Target: Cob(I)yrinic acid a,c-diamide adenosyltransferase from Ignisphaera aggregans.

Target sequence: MKIVHRGDNGYTDIIGARIPKDSYIIEFIGSVDELVSFLGIIRSTISENEALREIATKIKSIQLTLMKVAGIAAGDHRYSDLFSKYVEDVEKEIITFSKIVNVNHCFVVPGSSLESSLLHFARTLCRSVERRAVALLRNGLINRNIYVYLNRLSDLLYVYALYVDAIRGIDFERLD

Starting minibinder sequence: RIEILSKISSKMIDKFIELGKDEEAIEELAEEYYEELLENGFSEDEAEEQVAALYYYDYYFLRRR

In silico complex, binder last:
């Protein structure tokens, strides 16, 4: 990678030497990268467990959707209109999995299993992405449905954390 | 203004995907993007920020996959 400022070109200086440290757009893109990468850890961790393979497939779909979010933040708004549908899909997933785990009666402390603990941490990374998304929403760089998607995604990851324990008979009330 | 940015940016992302990991071609395309933004009324500071955002997106999501 060249580290050369060229007044006529500008791009080399940006690539090598002048990437703004305080750019809210770059901070957001970096937080999305962090979440996508961590979801990759989760997917590779659970992919060998037949009971969890469906969740691994859904996590890959989430990673691909988050890559669209990063692209939109980078200026490519082609997929922005899909997010009303993506919000509906996430909301349906939350309802479906919440019925299985009886969310309303759960006292949850992360740590009951490796897989659920990783999903709880992904939830917190998602909330960090959501916090950084506020500046982009305020400045019109993402639409409201993208912001709502990120909000719902943290709820979905929470429900997935409960689900992966529930289908394996791991008690969510264990506070050992 | 957002619509103009989206047309230019989406075109450039499609080109970055085609180029893969060819760093010289990526740098030439980044220069093309910068100049096109200036031609469409973006200030130098705005164009620099957008090029940086697109480069970062390409580097972390498109090239490193």
């Amino acid at each position: 990678m060249k580290i050369v400022h060229r007044g006529d070109n500008g791009y080399t200086d940006i690539i090598g030497a002048r990437i703004p440290k305080d750019s809210y757009i770059i901070e957001f893109i970096g937080s999305v990268d962090e979440l996508v990468s961590f979801l990759g850890i989760i997917r590779s961790t659970i992919s060998e467990n037949e009971a969890l393979r469906e969740i691994a497939t859904k996590i890959k779909s989430i990673q691909l959707t988050l890559m669209k979010v990063a692209g939109i933040a980078a200026g490519d708004h082609r997929y922005s209109d899909l997010f009303s549908k993506y919000v509906e899909d996430v909301e349906k997933e939350i309802i479906t999995f919440s019925k299985i785990v009886n969310v309303n009666h759960c006292f949850v402390v992360p740590g009951s299993s490796l897989e659920s603990s990783l999903l709880h941490f992904a939830r917190t990374l998602c909330r960090s992405v959501e916090r950084r998304a506020v500046a982009l929403l305020r400045n019109g760089l993402i639409n409201r449905n993208i912001y709502v998607y990120l909000n719902r995604l943290s709820d979905l990851l929470y429900v997935y954390a409960l689900y992966v324990d529930a289908i394996r008979g791991i008690d969510f009330e264990r506070l050992d | 203004r957002i619509e103009i940015l989206s047309k230019i940016s989406s075109k450039m992302i499609d080109k970055f995907i085609e180029l893969g990991k060819d760093e010289e071609a990526i740098e030439e395309l980044a220069e093309e993007y910068y100049e096109e933004l200036l031609e469409n009324g973006f200030s130098e500071d705005e164009a620099e920020e957008q090029v940086a955002a697109l480069y970062y997106y390409d580097y972390y999501f498109l090239r490193r996959r």

All structures and binding effects described here come from model predictions, not from experiments.

## Design 1: F61R

In the starting design, the initial reference, F61 on binder helix 3 rests against target V32, D33, V36, M67 and A70. Replacing it with arginine is predicted to impair binding, and the reference stays. The mutant cannot be placed reliably on the target, probably because this mostly nonpolar patch accommodates a charge poorly.

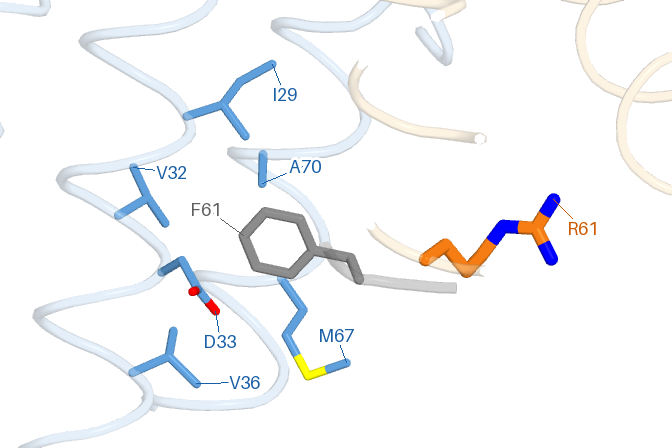
F61R, with the old side chain in gray, the new one in orange, and target residues including V32, V36 and M67 in blue. In every panel, a dashed line is a polar contact in that particular model; a bond that most other predictions lack is treated as absent in the text.

## Design 2: S6D/Y57H

S6 on binder helix 1 hydrogen-bonds to the backbone of target H77. Y57 on helix 3 bonds to the backbone of target M67 and covers A70, G71 and A74. Predicted affinity is lower, and neither mutation is kept. The binding mode becomes uncertain. Aspartate may lack a needed hydrogen-bond donor, or histidine may be too small and polar, but the two effects cannot be separated.

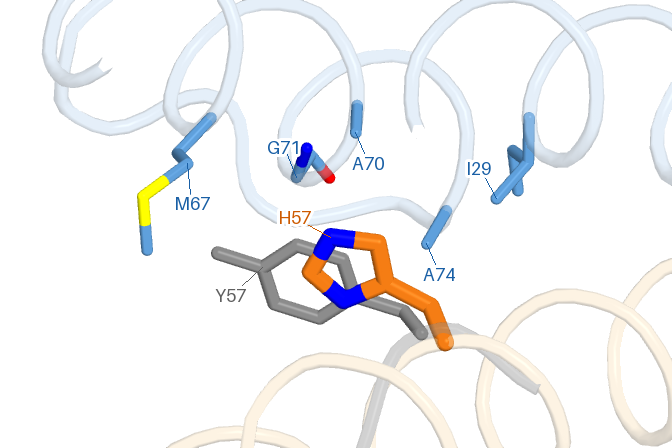
Y57H beside target M67, A70, G71 and A74.

## Design 3: A30M/Y57F

A30 on binder helix 2 grazes target I15, while binder Y57 lies over target A70, G71 and A74 and bonds to the M67 backbone. This pair comes out ahead in the prediction and becomes the reference. F57 retains the packing without the hydrogen bond, and M30 still only grazes target I15. A nonpolar ring may suit these small residues better, although neither mutation is tested alone.

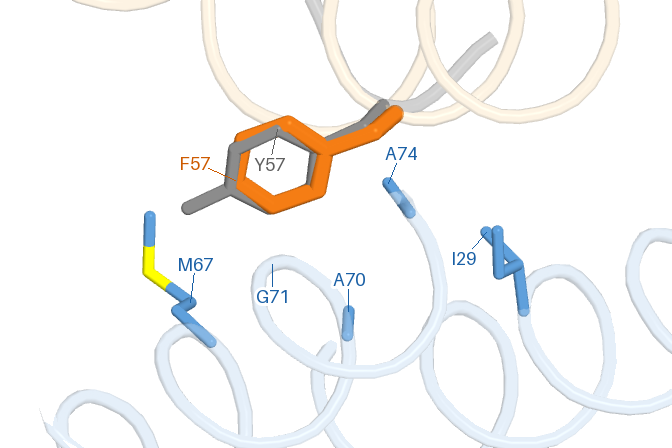
Y57F with target M67, A70, G71 and A74.

## Design 4: D14E/R65F

D14 on binder helix 1 forms a salt bridge with target R78; the binder's terminal R65 has no lasting contact. The mutations are expected to reduce affinity and are dropped. E14 keeps the bridge, F65 finds no partner, and binder Y56 gains contact with target K21. These contacts do not explain the loss.

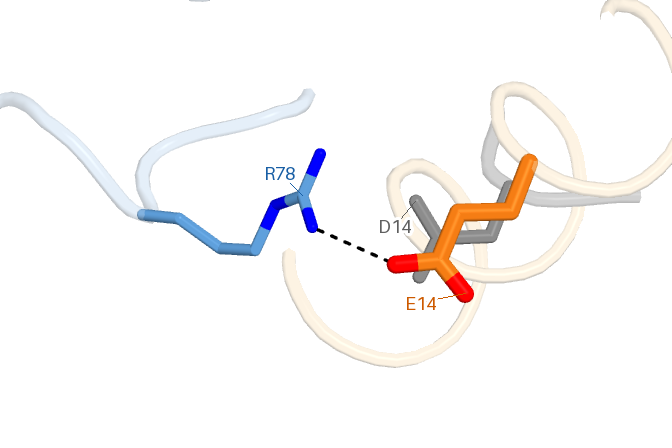
D14E next to target R78.

## Design 5: E48A

In the current reference, E48 on binder helix 3 only brushes target I19. With alanine, predicted affinity is essentially unchanged, so E48 stays. A48 makes faint contact with target A17 and I19, which suggests that neither side chain contributes much here.

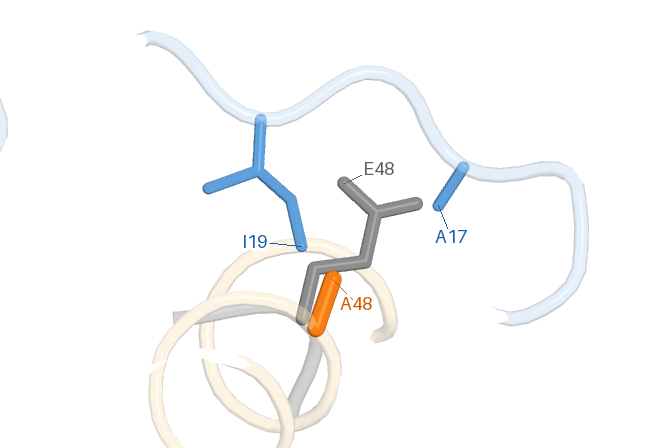
E48A near target A17 and I19.

## Design 6: I2L

I2, near the start of binder helix 1, leans on target H77. Leucine comes out about level in the prediction and is not adopted. It touches the same histidine, so either similarly sized aliphatic side chain appears adequate.

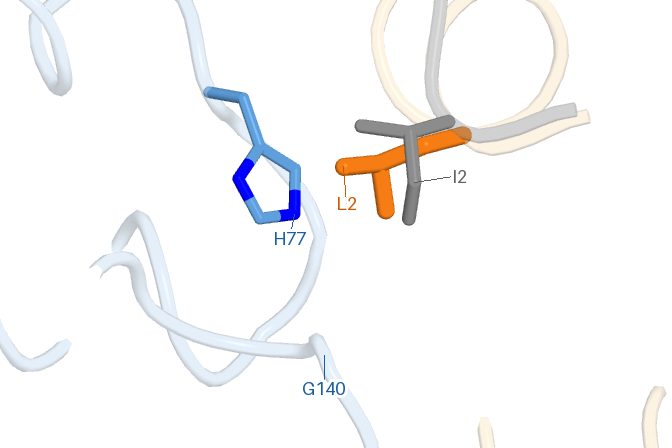
I2L with target H77 and G140.

## Design 7: Q50W

Q50 on binder helix 3 just reaches target I25, A74 and G75. Tryptophan is predicted to improve binding and enters the reference. W50 sits firmly against those residues and extends to target L141. Its broad ring probably buries a largely nonpolar surface that the smaller, polar glutamine leaves mostly uncovered.

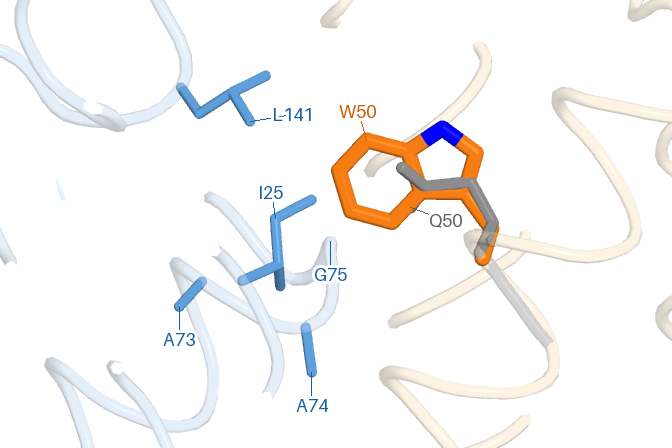
Q50W among target I25, A74, G75 and L141.

## Design 8: Y56Q/Y60L

Both tyrosines lie on binder helix 3, Y56 against target I26 and Y60 against target I29, G30 and D33. Predicted affinity is higher, and both mutations carry forward. Q56 hydrogen-bonds to the backbone of target I26 and contacts I26 and I29, while L60 retains only target D33. Binder Y55 also moves from target I14 to I15. The new hydrogen bond is a plausible contributor, but reduced bulk at position 60 could matter too.

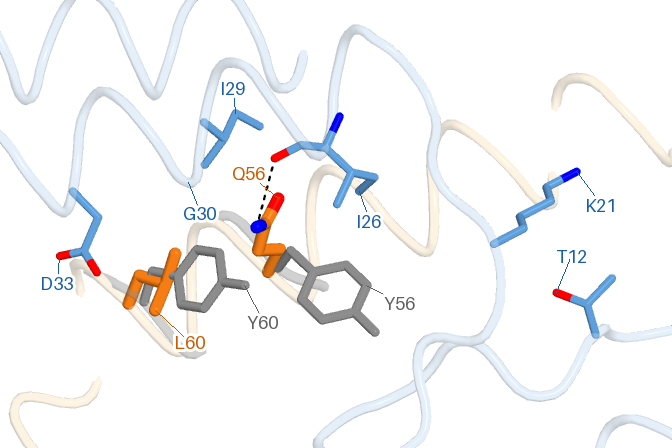
Y56Q/Y60L with target I26, I29, G30 and D33.

## Design 9: S9A

S9 on binder helix 1 sits against target G75 without a hydrogen bond to the target. Alanine is expected to enhance affinity and joins the reference. The contact is unchanged, so the gain may come from removing a poorly satisfied hydroxyl or from alanine's stronger preference for helices.

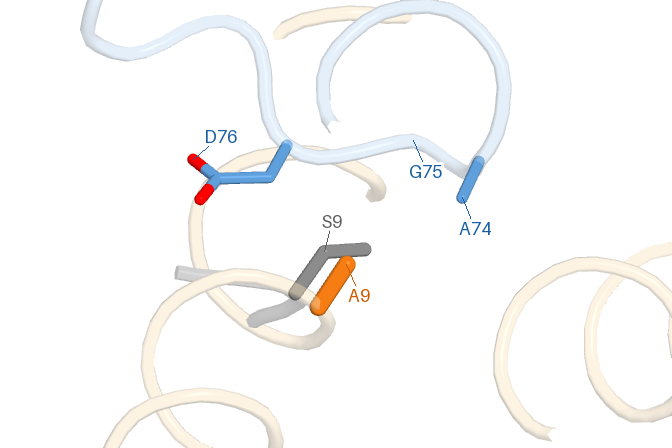
S9A facing target A74, G75 and D76.

## Design 10: A25E/D58F

Neither A25 on binder helix 2 nor D58 on helix 3 touches the target consistently. The prediction shows no clear change, and the reference stands. E25 and F58 also stay out of the interface, which likely explains why such different chemistry matters so little.

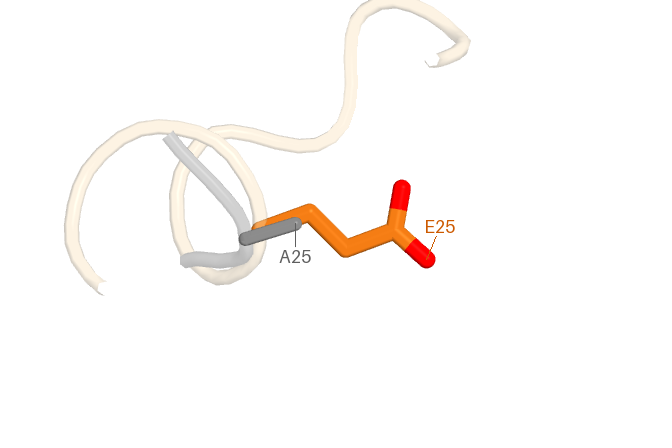
A25E, with no target residue close enough to draw.

## Design 11: D58F

Binder D58, which lacks a stable target partner, now changes alone. Predicted binding is again about the same, and aspartate is retained. F58 remains unengaged, and a new contact between binder Y34 and target I3 brings no evident benefit.

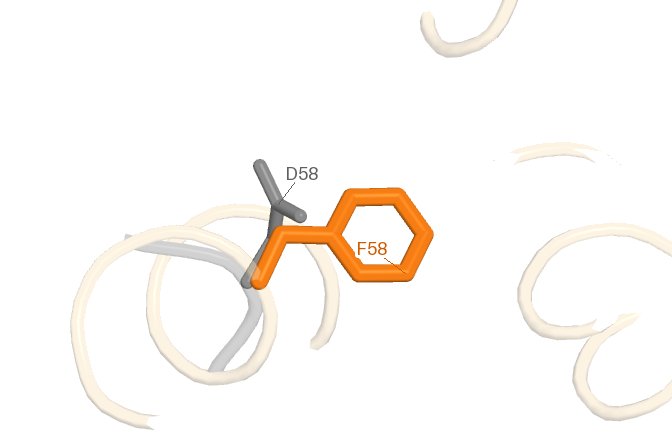
D58F, with no target residue within drawing distance.

## Design 12: E18A

E18 on binder helix 1 makes no persistent target contact. Alanine leaves predicted affinity about where it is, and the reference holds. A18 has no partner either, so the charge seems unimportant to this interface.

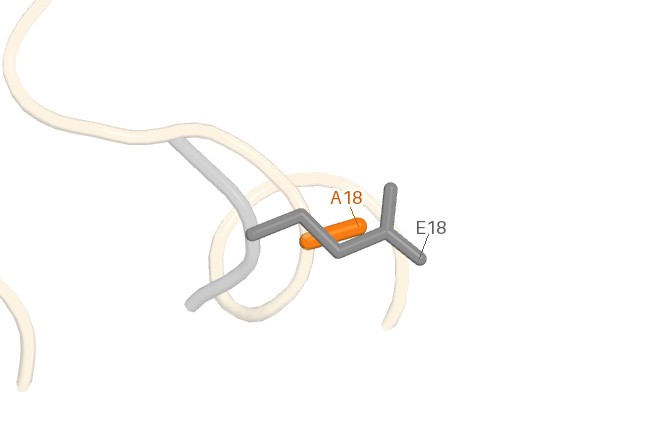
E18A, with no target residue near enough to show.

## Design 13: E27I/Q56A

E27 on binder helix 2 contacts target H5 and I15 and hydrogen-bonds to the R6 backbone. Binder Q56 bonds to the backbone of target I26 and touches I26 and I29. The design comes out behind in the prediction and is set aside. I27 loses steady contact, and A56 only skims target I26. Losing both backbone bonds and their surrounding packing is the likely cause, though each mutation's share is unknown.

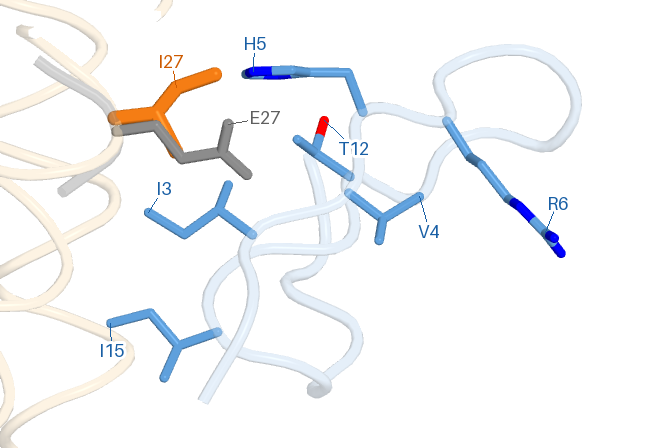
E27I near target H5, R6 and I15.

## Design 14: I17V

I17 on binder helix 1 has no regular contact with the target. Shortening it to valine has no appreciable predicted effect, so isoleucine remains. V17 is equally uninvolved, consistent with a position outside the binding surface.

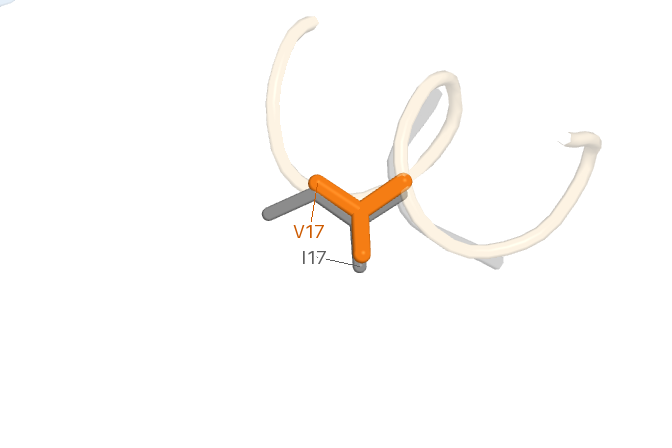
I17V, with no target residue close enough to appear.

## Design 15: S10Q

S10 on binder helix 1 lies against target R78. Glutamine is predicted to impair binding and is not kept. Q10 still meets that arginine, and binder A9 adds contact with target D76. The contacts give no clear explanation, though a longer, more flexible side chain may be costly beside this loop.

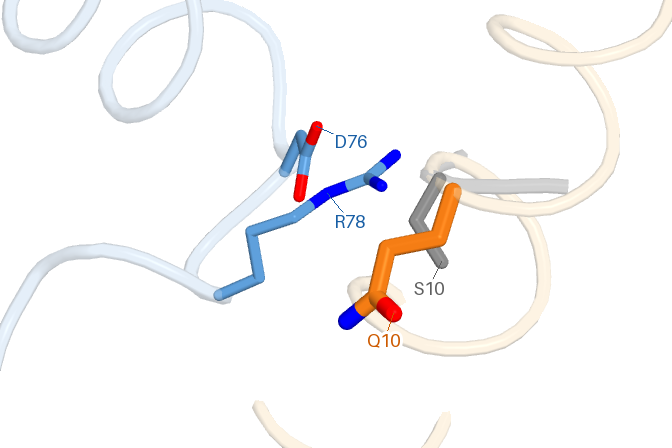
S10Q beside target D76 and R78.

## Design 16: S6M

Binder S6 both touches target H77 and hydrogen-bonds to its backbone. With methionine, predicted affinity is far lower, and serine stays. M6 still touches the histidine, but the bond disappears and the binder shifts. Binder I2 loses target H77, while binder L5 and W50 both lose target G75. The small hydroxyl side chain likely holds helix 1 close to this loop, something a bulkier, nonpolar methionine cannot do.

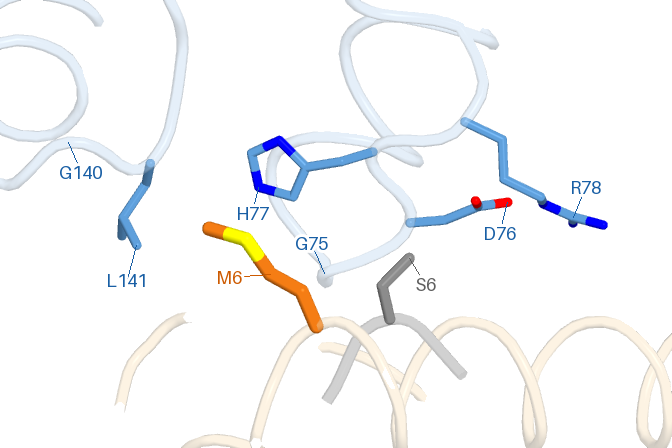
S6M with target G75, D76, H77 and R78.

## Design 17: I13S/E48A

I13 on binder helix 1 rests on target D76, and in this reference binder E48 forms a salt bridge with target R78's distant counterpart, R18. The pair roughly ties in the prediction and is not adopted. S13 only grazes target D76 and R78, and A48 trades the bridge for light contact with target A17 and I19. Meanwhile, binder A9 reaches target D76, and binder S10 gains a backbone hydrogen bond with target R78. These additions may offset the losses, or the original contacts may contribute little.

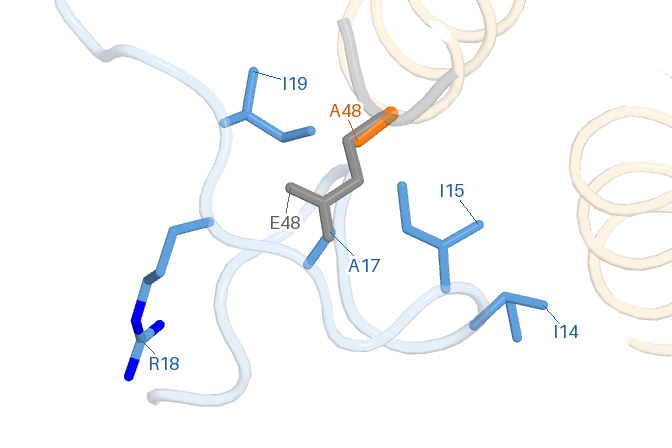
E48A with target A17, R18 and I19.

## Final design

The best design is design 9, which carries S9A/A30M/Q50W/Y56Q/Y57F/Y60L. It comes out far ahead of the start in the prediction, with a confidently modelled interface.

Final sequence: RIEILSKIASKMIDKFIELGKDEEAIEELMEEYYEELLENGFSEDEAEEWVAALYQFDYLFLRRR

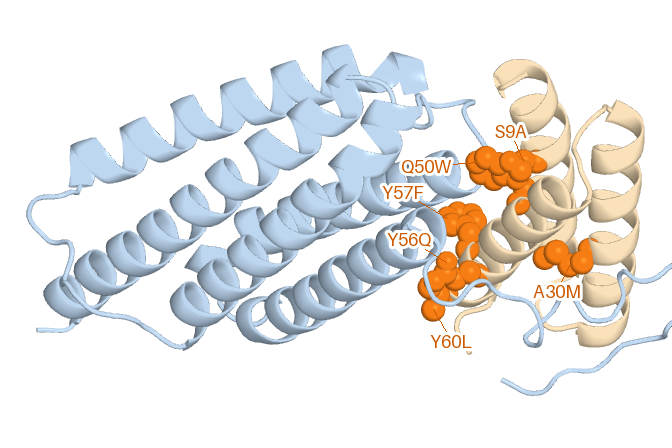
The whole final complex, with the target in pale blue, the binder in pale orange, and side chains that differ from the start as orange spheres.

## What this target wants from a binder

The predictions favor aromatic side chains on binder helix 3 over the target's nonpolar helical surface. F61 covers the patch around target V32, V36 and M67, F57 lies over target A70, G71 and A74, and W50 spans target I25 to L141. Single mutations support F61 and W50, whereas F57 is favored only in combination with M30.

Along the target's G75 to R78 loop, they favor small residues on binder helix 1: serine at 6 for its bond to the target H77 backbone, alanine at 9, and serine over glutamine at 10. Binder D14 supplies a negative charge opposite target R78.

Polar side chains that reach the target backbone also appear useful, namely binder E27 and Q56, the latter accompanied by L60. The evidence for these comes only from paired mutations.

The predictions argue against arginine at binder position 61, longer side chains at 6 or 10, and removing the hydrogen-bonding groups at 27 and 56 together. The substitutions tried at contact positions 2, 13 and 48, and away from the interface at 17, 18, 25 and 58, leave predicted binding about the same.